# Comparing antibody variants against a nuclear transport factor 2 family protein

Target sequence: MSDKDEISKVIQTYIDGMNFSSAEKTKEAFHPNASVVGYLHGDFLEMTLADFSGFVLSQQPSPHESSNDVTYEVIDIAIEGQTAHVKVKDVYLGITFIDTLSLIKVNDQWKIYNKLFHVQEK

Starting antibody Fv: VH: QVQLVQSGAEVKKPGASVKVSCKASGYLAKLSVIHWVRQAPGQGLEWMGYIGFFNDRTKYNEKFRGKATMTSDTSASTAYMELSSLRSDDTAVYYCARLKLSGTFLFYWGQGTTVTVSS VL: DIVMTQSPSTLSASVGDRVTITCKASQDISNKLAWYQQKPGKAPKLLISDATSLESGVPSRFSGSGSGTEFTLTISSLQPDDFATYFCQQEEKLIMTFGQGTKLEIK

In silico complex, binder last:
């Protein structure tokens, strides 16, 4: 399986974490020391993986259960050796996010190491 | 850092209503899910439900559906619980509580609001 | 609906005693159980999460065990500060159920 295929699976796992409100899938997609950073409703947020996975879990019922599945589009992907970036546009909880994801390959596994998100306004 | 501060004690007559507030402060307060727990005098803890600041979604323990109405003001990081048609058996201490964002159990607790319903 | 049953309802003990409080779930809840301590006039305090994990700052004389349907809280050598009411609580997708409580009194 190519690195691009492996990274695409990691992105799908990330989206599935949000769609099913699964802390387990979220933790699977991210490196343990990852951070999630951005502005939401005017507040600067700087979350650990534990914080982000807890937030995802707290969305009950899940987007899937609410018939409001998370949708996404990969805008850009670039791979340099054991590093990569992916830009993803996703709709989660009725909000459009533009995610800049940095990924790292550790122990032959791709993981998201940083998520920078921007809330796209209409 | 993280704090939950509740409104003061209330004394009400049967048939009245009361609205208890819970202001959350500290790290990631606006992403919180606020749980409400009641404790009647000499009794145990009863989970009443929750409200999430981010999505305003509520879940009620069915025992309290129609009795309690939970609302929030996310910009003020404040949750509210209104009890309607008060009866003497609504006399209790009402707590708000939340999880550590990384945990699944109630770690941060408000000081409690005593509601006394007397004829 | 999951029912949490604590035993005993009241426990009398002396300083230095080893005490055990039991909590039984009506169905398998894996390790999704917490223990709380509550002193009169105060909010509950989380002692143990996920059946066995001691919260930071909680004395090591407290321990939790069990999984599935039966759980225990043990205080290995009772101290004066430990006389309080103890509650177990299960959680499933943020829905919570408390046991009825166990009052630990000085003998």
């Amino acid at each position: 399986m190519s690195d691009k295929d492996e990274i695409s699976k990691v992105i799908q796992t990330y989206i599935d974490g949000m769609n099913f409100s699964s802390a387990e899938k979220t933790k699977e997609a991210f490196h343990p020391n990852a951070s999630v950073v951005g502005y939401l409703h005017g507040d600067f947020l700087e979350m650990t993986l534990a914080d982000f996975s807890g937030f995802v879990l707290s969305q009950q019922p899940s987007p899937h259960e609410s018939s409001n599945d998370v949708t996404y589009e990969v805008i850009d992907i670039a791979i340099e050796g054991q590093t990569a970036h992916v830009k993803v546009k996703d709709v989660y909880l009725g909000i459009t996010f533009i995610d800049t994801l940095s990924l790292i390959k550790v122990n032959d596994q791709w993981k998201i190491y940083n998520k920078l998100f921007h809330v796209q306004e209409k | 850092q993280v704090q939950l501060v509740q409104s003061g004690a209330e004394v009400k007559k049967p048939g009245a209503s009361v609205k208890v507030s819970c202001k959350a402060s500290g790290y990631l307060a606006k992403l919180s899910v606020i749980h409400w727990v009641r404790q009647a005098p000499g009794q145990g803890l009863e989970w009443m439900g929750y409200i999430g600041f981010f999505n305003d979604r509520t879940k009620y323990n069915e025992k309290f559906r129609g009795k309690a109405t939970m609302t929030s003001d996310t910009s003020a990081s404040t949750a509210y619980m209104e009890l309607s048609s008060l009866r003497s058996d609504d006399t209790a201490v009402y707590y708000c509580a939340r999880l550590k964002l990384s945990g699944t159990f109630l770690f941060y607790w408000g000081q409690g609001t005593t509601v006394t319903v007397s004829s | 609906d999951i029912v949490m049953t604590q035993s005993p309802s009241t426990l009398s003990a002396s300083v230095g005693d080893r005490v055990t409080i039991t909590c039984k779930a009506s169905q398998d809840i894996s390790n999704k159980l917490a223990w709380y301590q509550q002193k009169p006039g105060k909010a509950p305090k989380l002692l143990i999460s996920d059946a066995t994990s001691l919260e930071s700052g909680v004395p090591s004389r407290f321990s939790g065990s069990g999984s599935g349907t039966e759980f225990t809280l043990t205080i290995s050598s009772l101290q004066p500060d430990d006389f309080a009411t103890y509650f177990c609580q299960q959680e499933e997708k943020l829905i919570m159920t408390f046991g009825q409580g166990t009052k630990l009194e000085i003998k």

The target is a nuclear transport factor 2 family protein. The site combines helical residues, including Asp51, Phe55, Ser58 and Glu65, with strand residues such as Leu40 and Met47 and a loop running from Gln59 to Pro61.

Antibody residues are marked heavy or light, and unmarked residues belong to the target. Numbering is sequential along each chain. All structures and outcomes here come from computation, and none is measured.

## 1. Heavy G52N

Heavy Gly52, in CDR-H2, makes no consistent target contact. Does G52N bring about stronger predicted binding than that of the starting design?

Result: Yes, stronger binding is predicted, and this variant becomes the current lead. Heavy Asn52 hydrogen-bonds to the Ser58 backbone, probably giving the loop an anchor that glycine cannot supply.

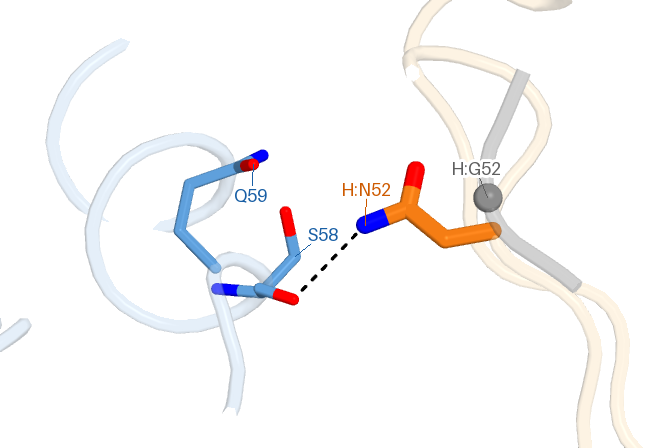
Heavy G52N, with the old residue in gray, the new in orange, and target Ser58 and Gln59 in blue. Dashes in these pictures mark polar contacts in a single prediction; the text counts only contacts that most of the models share.

## 2. Heavy T104V/light K93E

Heavy Thr104, in CDR-H3, grazes Leu57. Light Lys93, in CDR-L3, rests against Gln60 and forms a salt bridge with Glu65. Would this variant be expected to bind better or worse than the current lead?

Result: Worse, by prediction. Heavy Val104 packs against Leu57, while light Glu93 keeps the Gln60 contact but puts a negative charge near Glu65. Repulsion plausibly outweighs the added packing, though neither edit is tested alone.

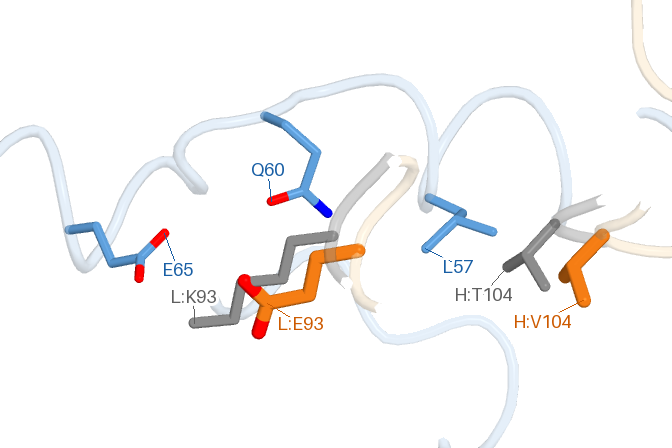
Heavy T104V/light K93E beside target Leu57, Gln60 and Glu65.

## 3. Light K93T

Threonine replaces light Lys93, the partner of Gln60 and Glu65. How does this edit rate for predicted binding?

Result: Harmful, most likely. Light Thr93 still meets Gln60, but the salt bridge disappears and light Leu94 loses its own Gln60 contact. Since threonine is uncharged, losing the attraction appears costly even without repulsion.

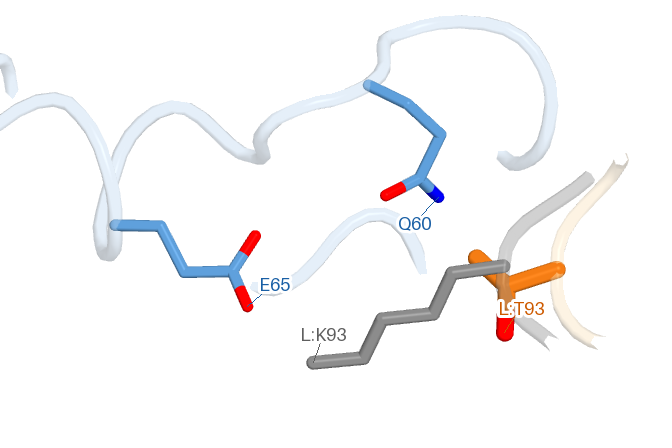
Light K93T beside target Gln60 and Glu65.

## 4. Heavy L99D

Heavy Leu99, in CDR-H3, has no stable contact with the target. Does L99D strengthen modelled binding over the current lead?

Result: Yes, modelled binding is stronger, and the edit is carried forward. Heavy Asp99 makes no stable contact either, although heavy Leu101 gains packing against Gly54. An effect on loop shape is possible, but the contacts do not settle the cause.

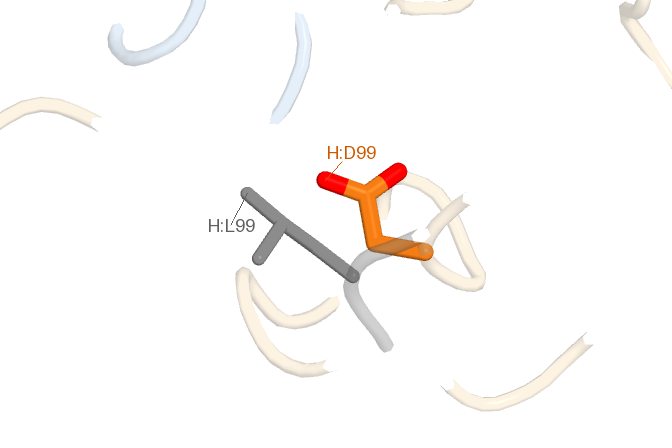
Heavy L99D, with no target residue near enough to draw.

## 5. Heavy R57I/light L94T

In the current lead, heavy Arg57 of CDR-H2 lies against Pro61 and hydrogen-bonds to its backbone. Light Leu94 of CDR-L3 contacts Ser58 and Gln60. Would this variant be predicted to bind better or worse?

Result: Far worse, in the prediction. Heavy Ile57 only brushes Gln60 and Pro61, and light Thr94 retains Gln60 but loses Ser58. Heavy Lys30 gains contacts with His41 and Asp43, apparently too little to compensate. Either edit could drive the decline.

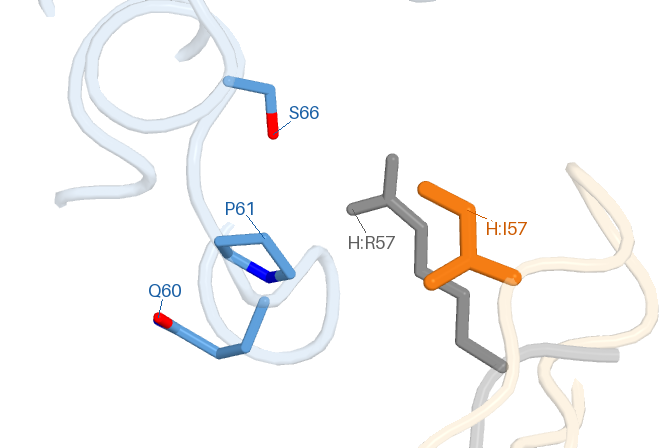
Heavy R57I beside target Gln60, Pro61 and Ser66.

## 6. Heavy N52L

Heavy Asn52 hydrogen-bonds to the Ser58 backbone. How does a leucine here rate for computed binding?

Result: Very harmful, most likely. Heavy Leu52 hardly reaches Ser58 and Gln59, and heavy Tyr27 loses its hold on Asp51. Leucine resembles asparagine in size, but its side chain cannot hydrogen-bond, which suggests that the amide matters more than filling space.

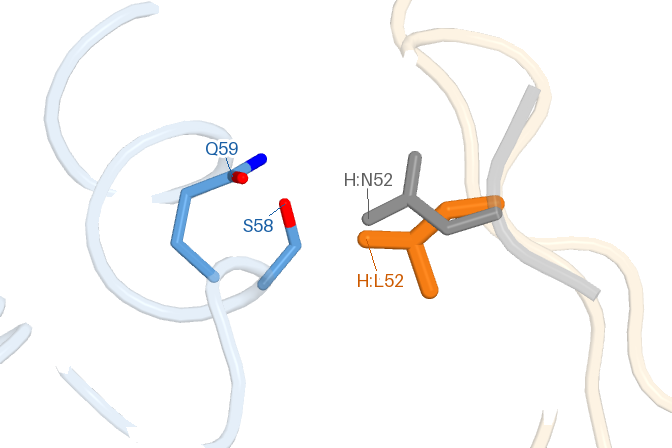
Heavy N52L beside target Ser58 and Gln59.

## 7. Heavy L31T/R57Y

Heavy Leu31, in CDR-H1, sits against Leu45 and Phe55, while heavy Arg57 engages Pro61. Does this pair of edits give stronger predicted binding than the current lead?

Result: No, predicted binding weakens. Heavy Thr31 keeps only Phe55, and heavy Tyr57 lies against Gln60 and Pro61 without the backbone hydrogen bond. The bond to Gln59 passes from heavy Asn55 to heavy Asn52. Reduced hydrophobic packing, loss of arginine's bond, or both may be responsible.

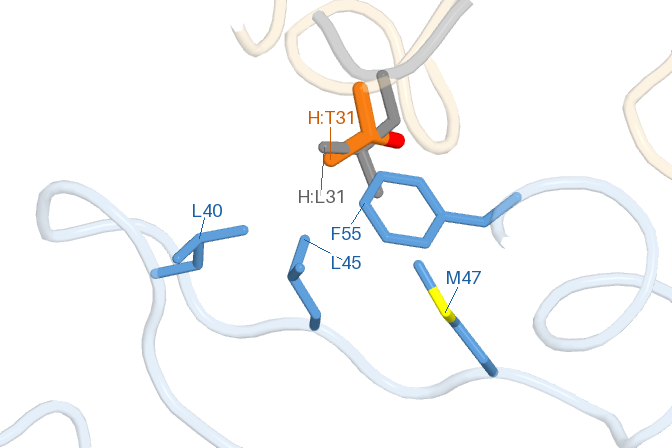
Heavy L31T beside target Leu40, Leu45, Met47 and Phe55.

## 8. Heavy Y27N/N52Q

Heavy Tyr27, in CDR-H1, packs against Asp51 and hydrogen-bonds to both it and the Glu46 backbone. Heavy Asn52 bonds to the Ser58 backbone. Should this variant be expected to bind better or worse than the current lead?

Result: Worse, as modelled. Heavy Gln52 preserves the Ser58 bond, but heavy Asn27 has no lasting contact, and heavy Leu101 leaves Gly54. Losing the tyrosine seems the likelier cause, although it is not isolated.

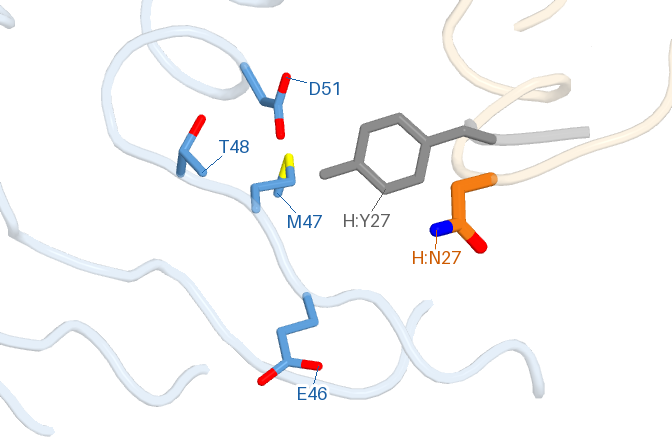
Heavy Y27N beside target Glu46, Met47, Thr48 and Asp51.

## 9. Heavy L101V

Heavy Leu101, in CDR-H3, covers the helical residues Asp51, Gly54 and Phe55. How does the smaller valine rate for predicted binding?

Result: Neutral, most likely, so the current lead stays. Heavy Val101 retains only Phe55. Heavy Ser102 picks up Asp51, and the Met47 contact shifts from heavy Leu28 to heavy Leu31, so neighbors may make up for the shorter side chain.

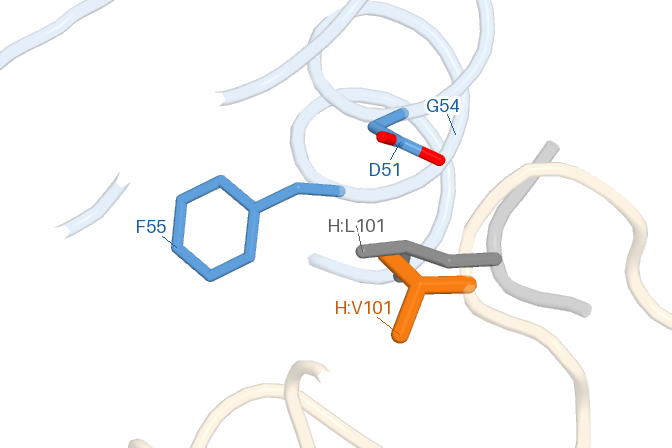
Heavy L101V beside target Asp51, Gly54 and Phe55.

## 10. Light K93T/L94F

Light Lys93 pairs with Glu65, light Leu94 touches Ser58, and both contact Gln60. Do these edits strengthen computed binding?

Result: No; computed binding roughly matches the current lead, which is retained. The salt bridge is lost, but light Phe94 reaches Leu57 as well as Ser58 and Gln60. Because light K93T alone is unfavorable in variant 3, the ring's wider packing probably offsets that loss.

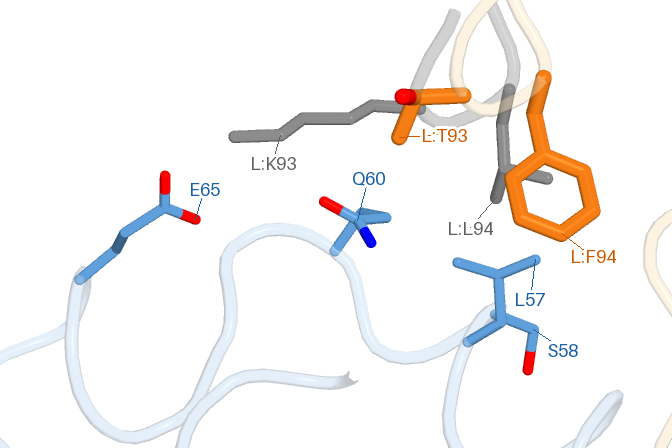
Light K93T/L94F beside target Leu57, Ser58, Gln60 and Glu65.

## 11. Heavy K30G

Heavy Lys30, in CDR-H1, forms a salt bridge with Asp43. Would the glycine variant be predicted to bind better or worse than the current lead?

Result: Neither; the prediction is about the same, and the edit is not kept. The bridge vanishes, along with the contact between heavy Leu31 and Leu45. This charge pair seems to contribute little, perhaps because water competes for both partners.

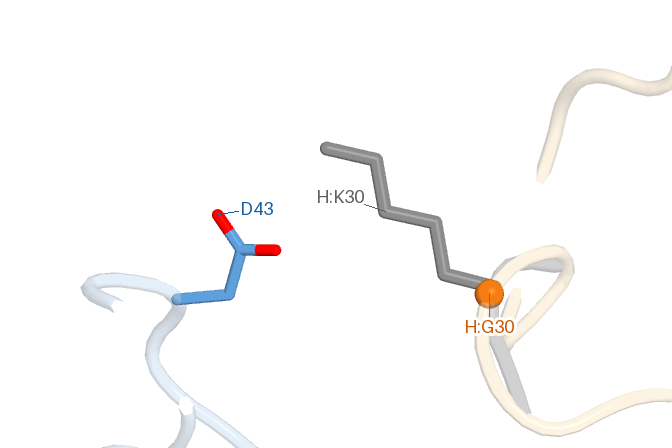
Heavy K30G beside target Asp43.

## 12. Light L94K

Light Leu94 nestles against Ser58 and Gln60. How does lysine rate here for modelled binding?

Result: Very harmful, most likely. Light Lys94 keeps Ser58 but loses Gln60. That small contact change hardly explains so large a drop, and partly burying an unpaired charge may add to the cost.

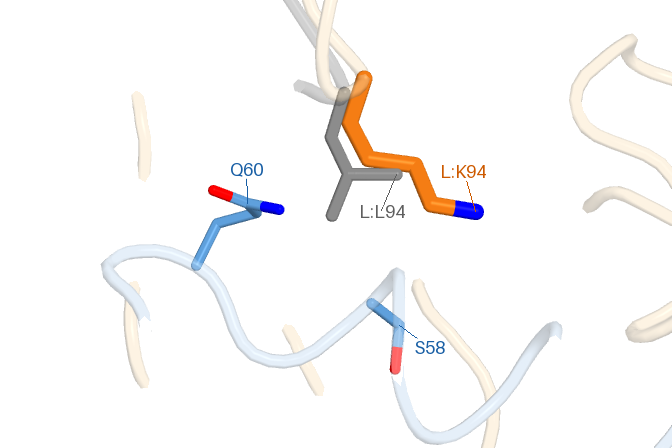
Light L94K beside target Ser58 and Gln60.

## 13. Heavy L28Y/V33Q

In CDR-H1, heavy Leu28 rests on Met47 and Asp51, and heavy Val33 skims Ser58. Does this pair of edits improve predicted binding over the current lead?

Result: No, predicted binding weakens greatly. Heavy Tyr28 keeps only Met47, while heavy Gln33 still just skims Ser58. Heavy Tyr27, heavy Leu101 and light Leu94 all lose packing, suggesting that one or both larger side chains disturb the overall fit.

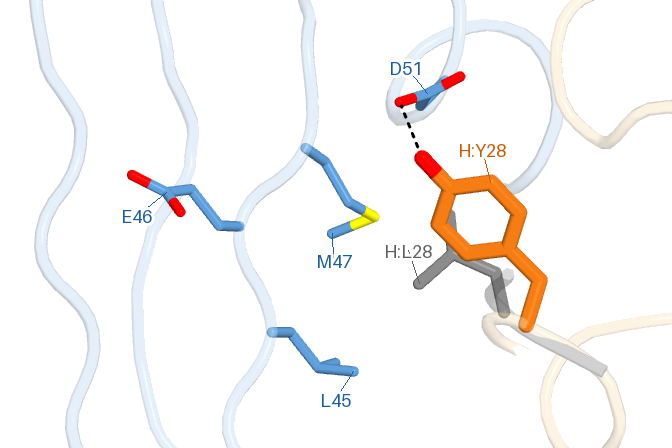
Heavy L28Y beside target Leu45, Glu46, Met47 and Asp51.

## 14. Heavy N55T/L101I

Heavy Asn55, in CDR-H2, hydrogen-bonds to Gln59, and heavy Leu101 lies across Asp51, Gly54 and Phe55. Would this variant be expected to bind better or worse than the current lead?

Result: Better, by prediction, and both edits are kept. Heavy Ile101 holds the same partners. Heavy Thr55 only grazes Gln59, which now bonds to heavy Asn52, and heavy Leu31 gains Met47. A subtly improved fit is plausible, but neither edit can be credited alone.

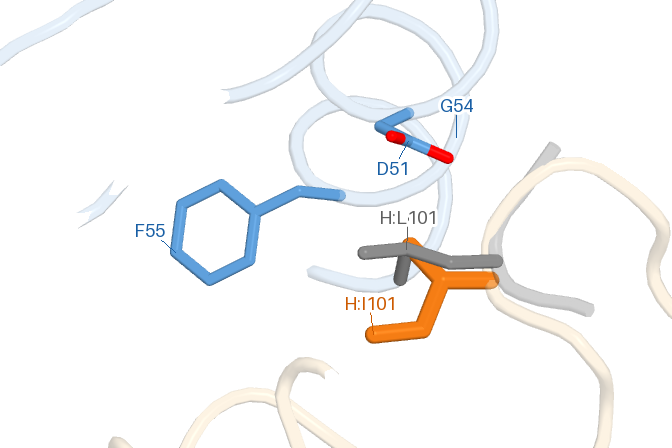
Heavy L101I beside target Asp51, Gly54 and Phe55.

## The best design

Variant 14, carrying heavy G52N/N55T/L99D/L101I, ranks highest and is predicted to bind far better than the start, with a confidently modelled interface.

Its sequence: VH: QVQLVQSGAEVKKPGASVKVSCKASGYLAKLSVIHWVRQAPGQGLEWMGYINFFTDRTKYNEKFRGKATMTSDTSASTAYMELSSLRSDDTAVYYCARDKISGTFLFYWGQGTTVTVSS VL: DIVMTQSPSTLSASVGDRVTITCKASQDISNKLAWYQQKPGKAPKLLISDATSLESGVPSRFSGSGSGTEFTLTISSLQPDDFATYFCQQEEKLIMTFGQGTKLEIK

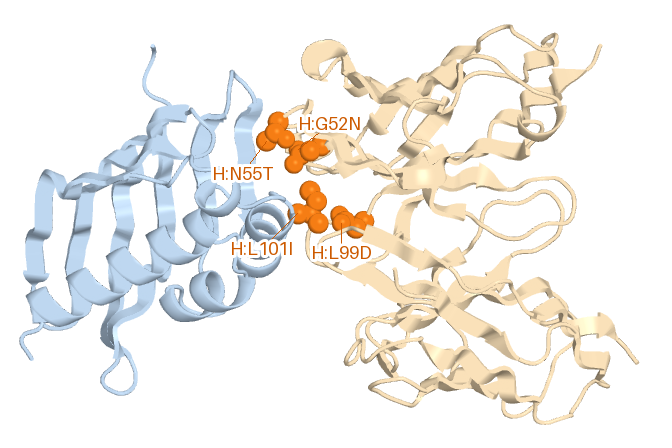
The final complex, with the target pale blue, the antibody pale orange, and side chains that differ from the start as orange spheres.

## What this target wants

In CDR-H1, the predictions favor heavy Tyr27 bonding to Glu46 and Asp51, with leucines at heavy 28 and 31 over the hydrophobic patch around Met47, although this evidence comes from paired edits.

In CDR-H2, they favor a hydrogen-bonding amide at heavy 52, near Ser58 and Gln59. They probably also favor heavy Arg57, which bonds to Ser66 in the final model. Heavy Phe54 contacts Leu40, Phe55, Leu93 and Ile95 but is never varied.

In CDR-H3, aspartate is preferred to leucine at heavy 99. Heavy 101 accepts branched hydrophobic side chains, with isoleucine alongside heavy Thr55 ranking best.

On the light chain, the predictions favor a positive charge at 93 facing Glu65 and a sizable hydrophobic residue at 94. They argue against lysine at light 94 and leucine at heavy 52, and less conclusively against an acid at light 93 or extra bulk at heavy 28 and 33.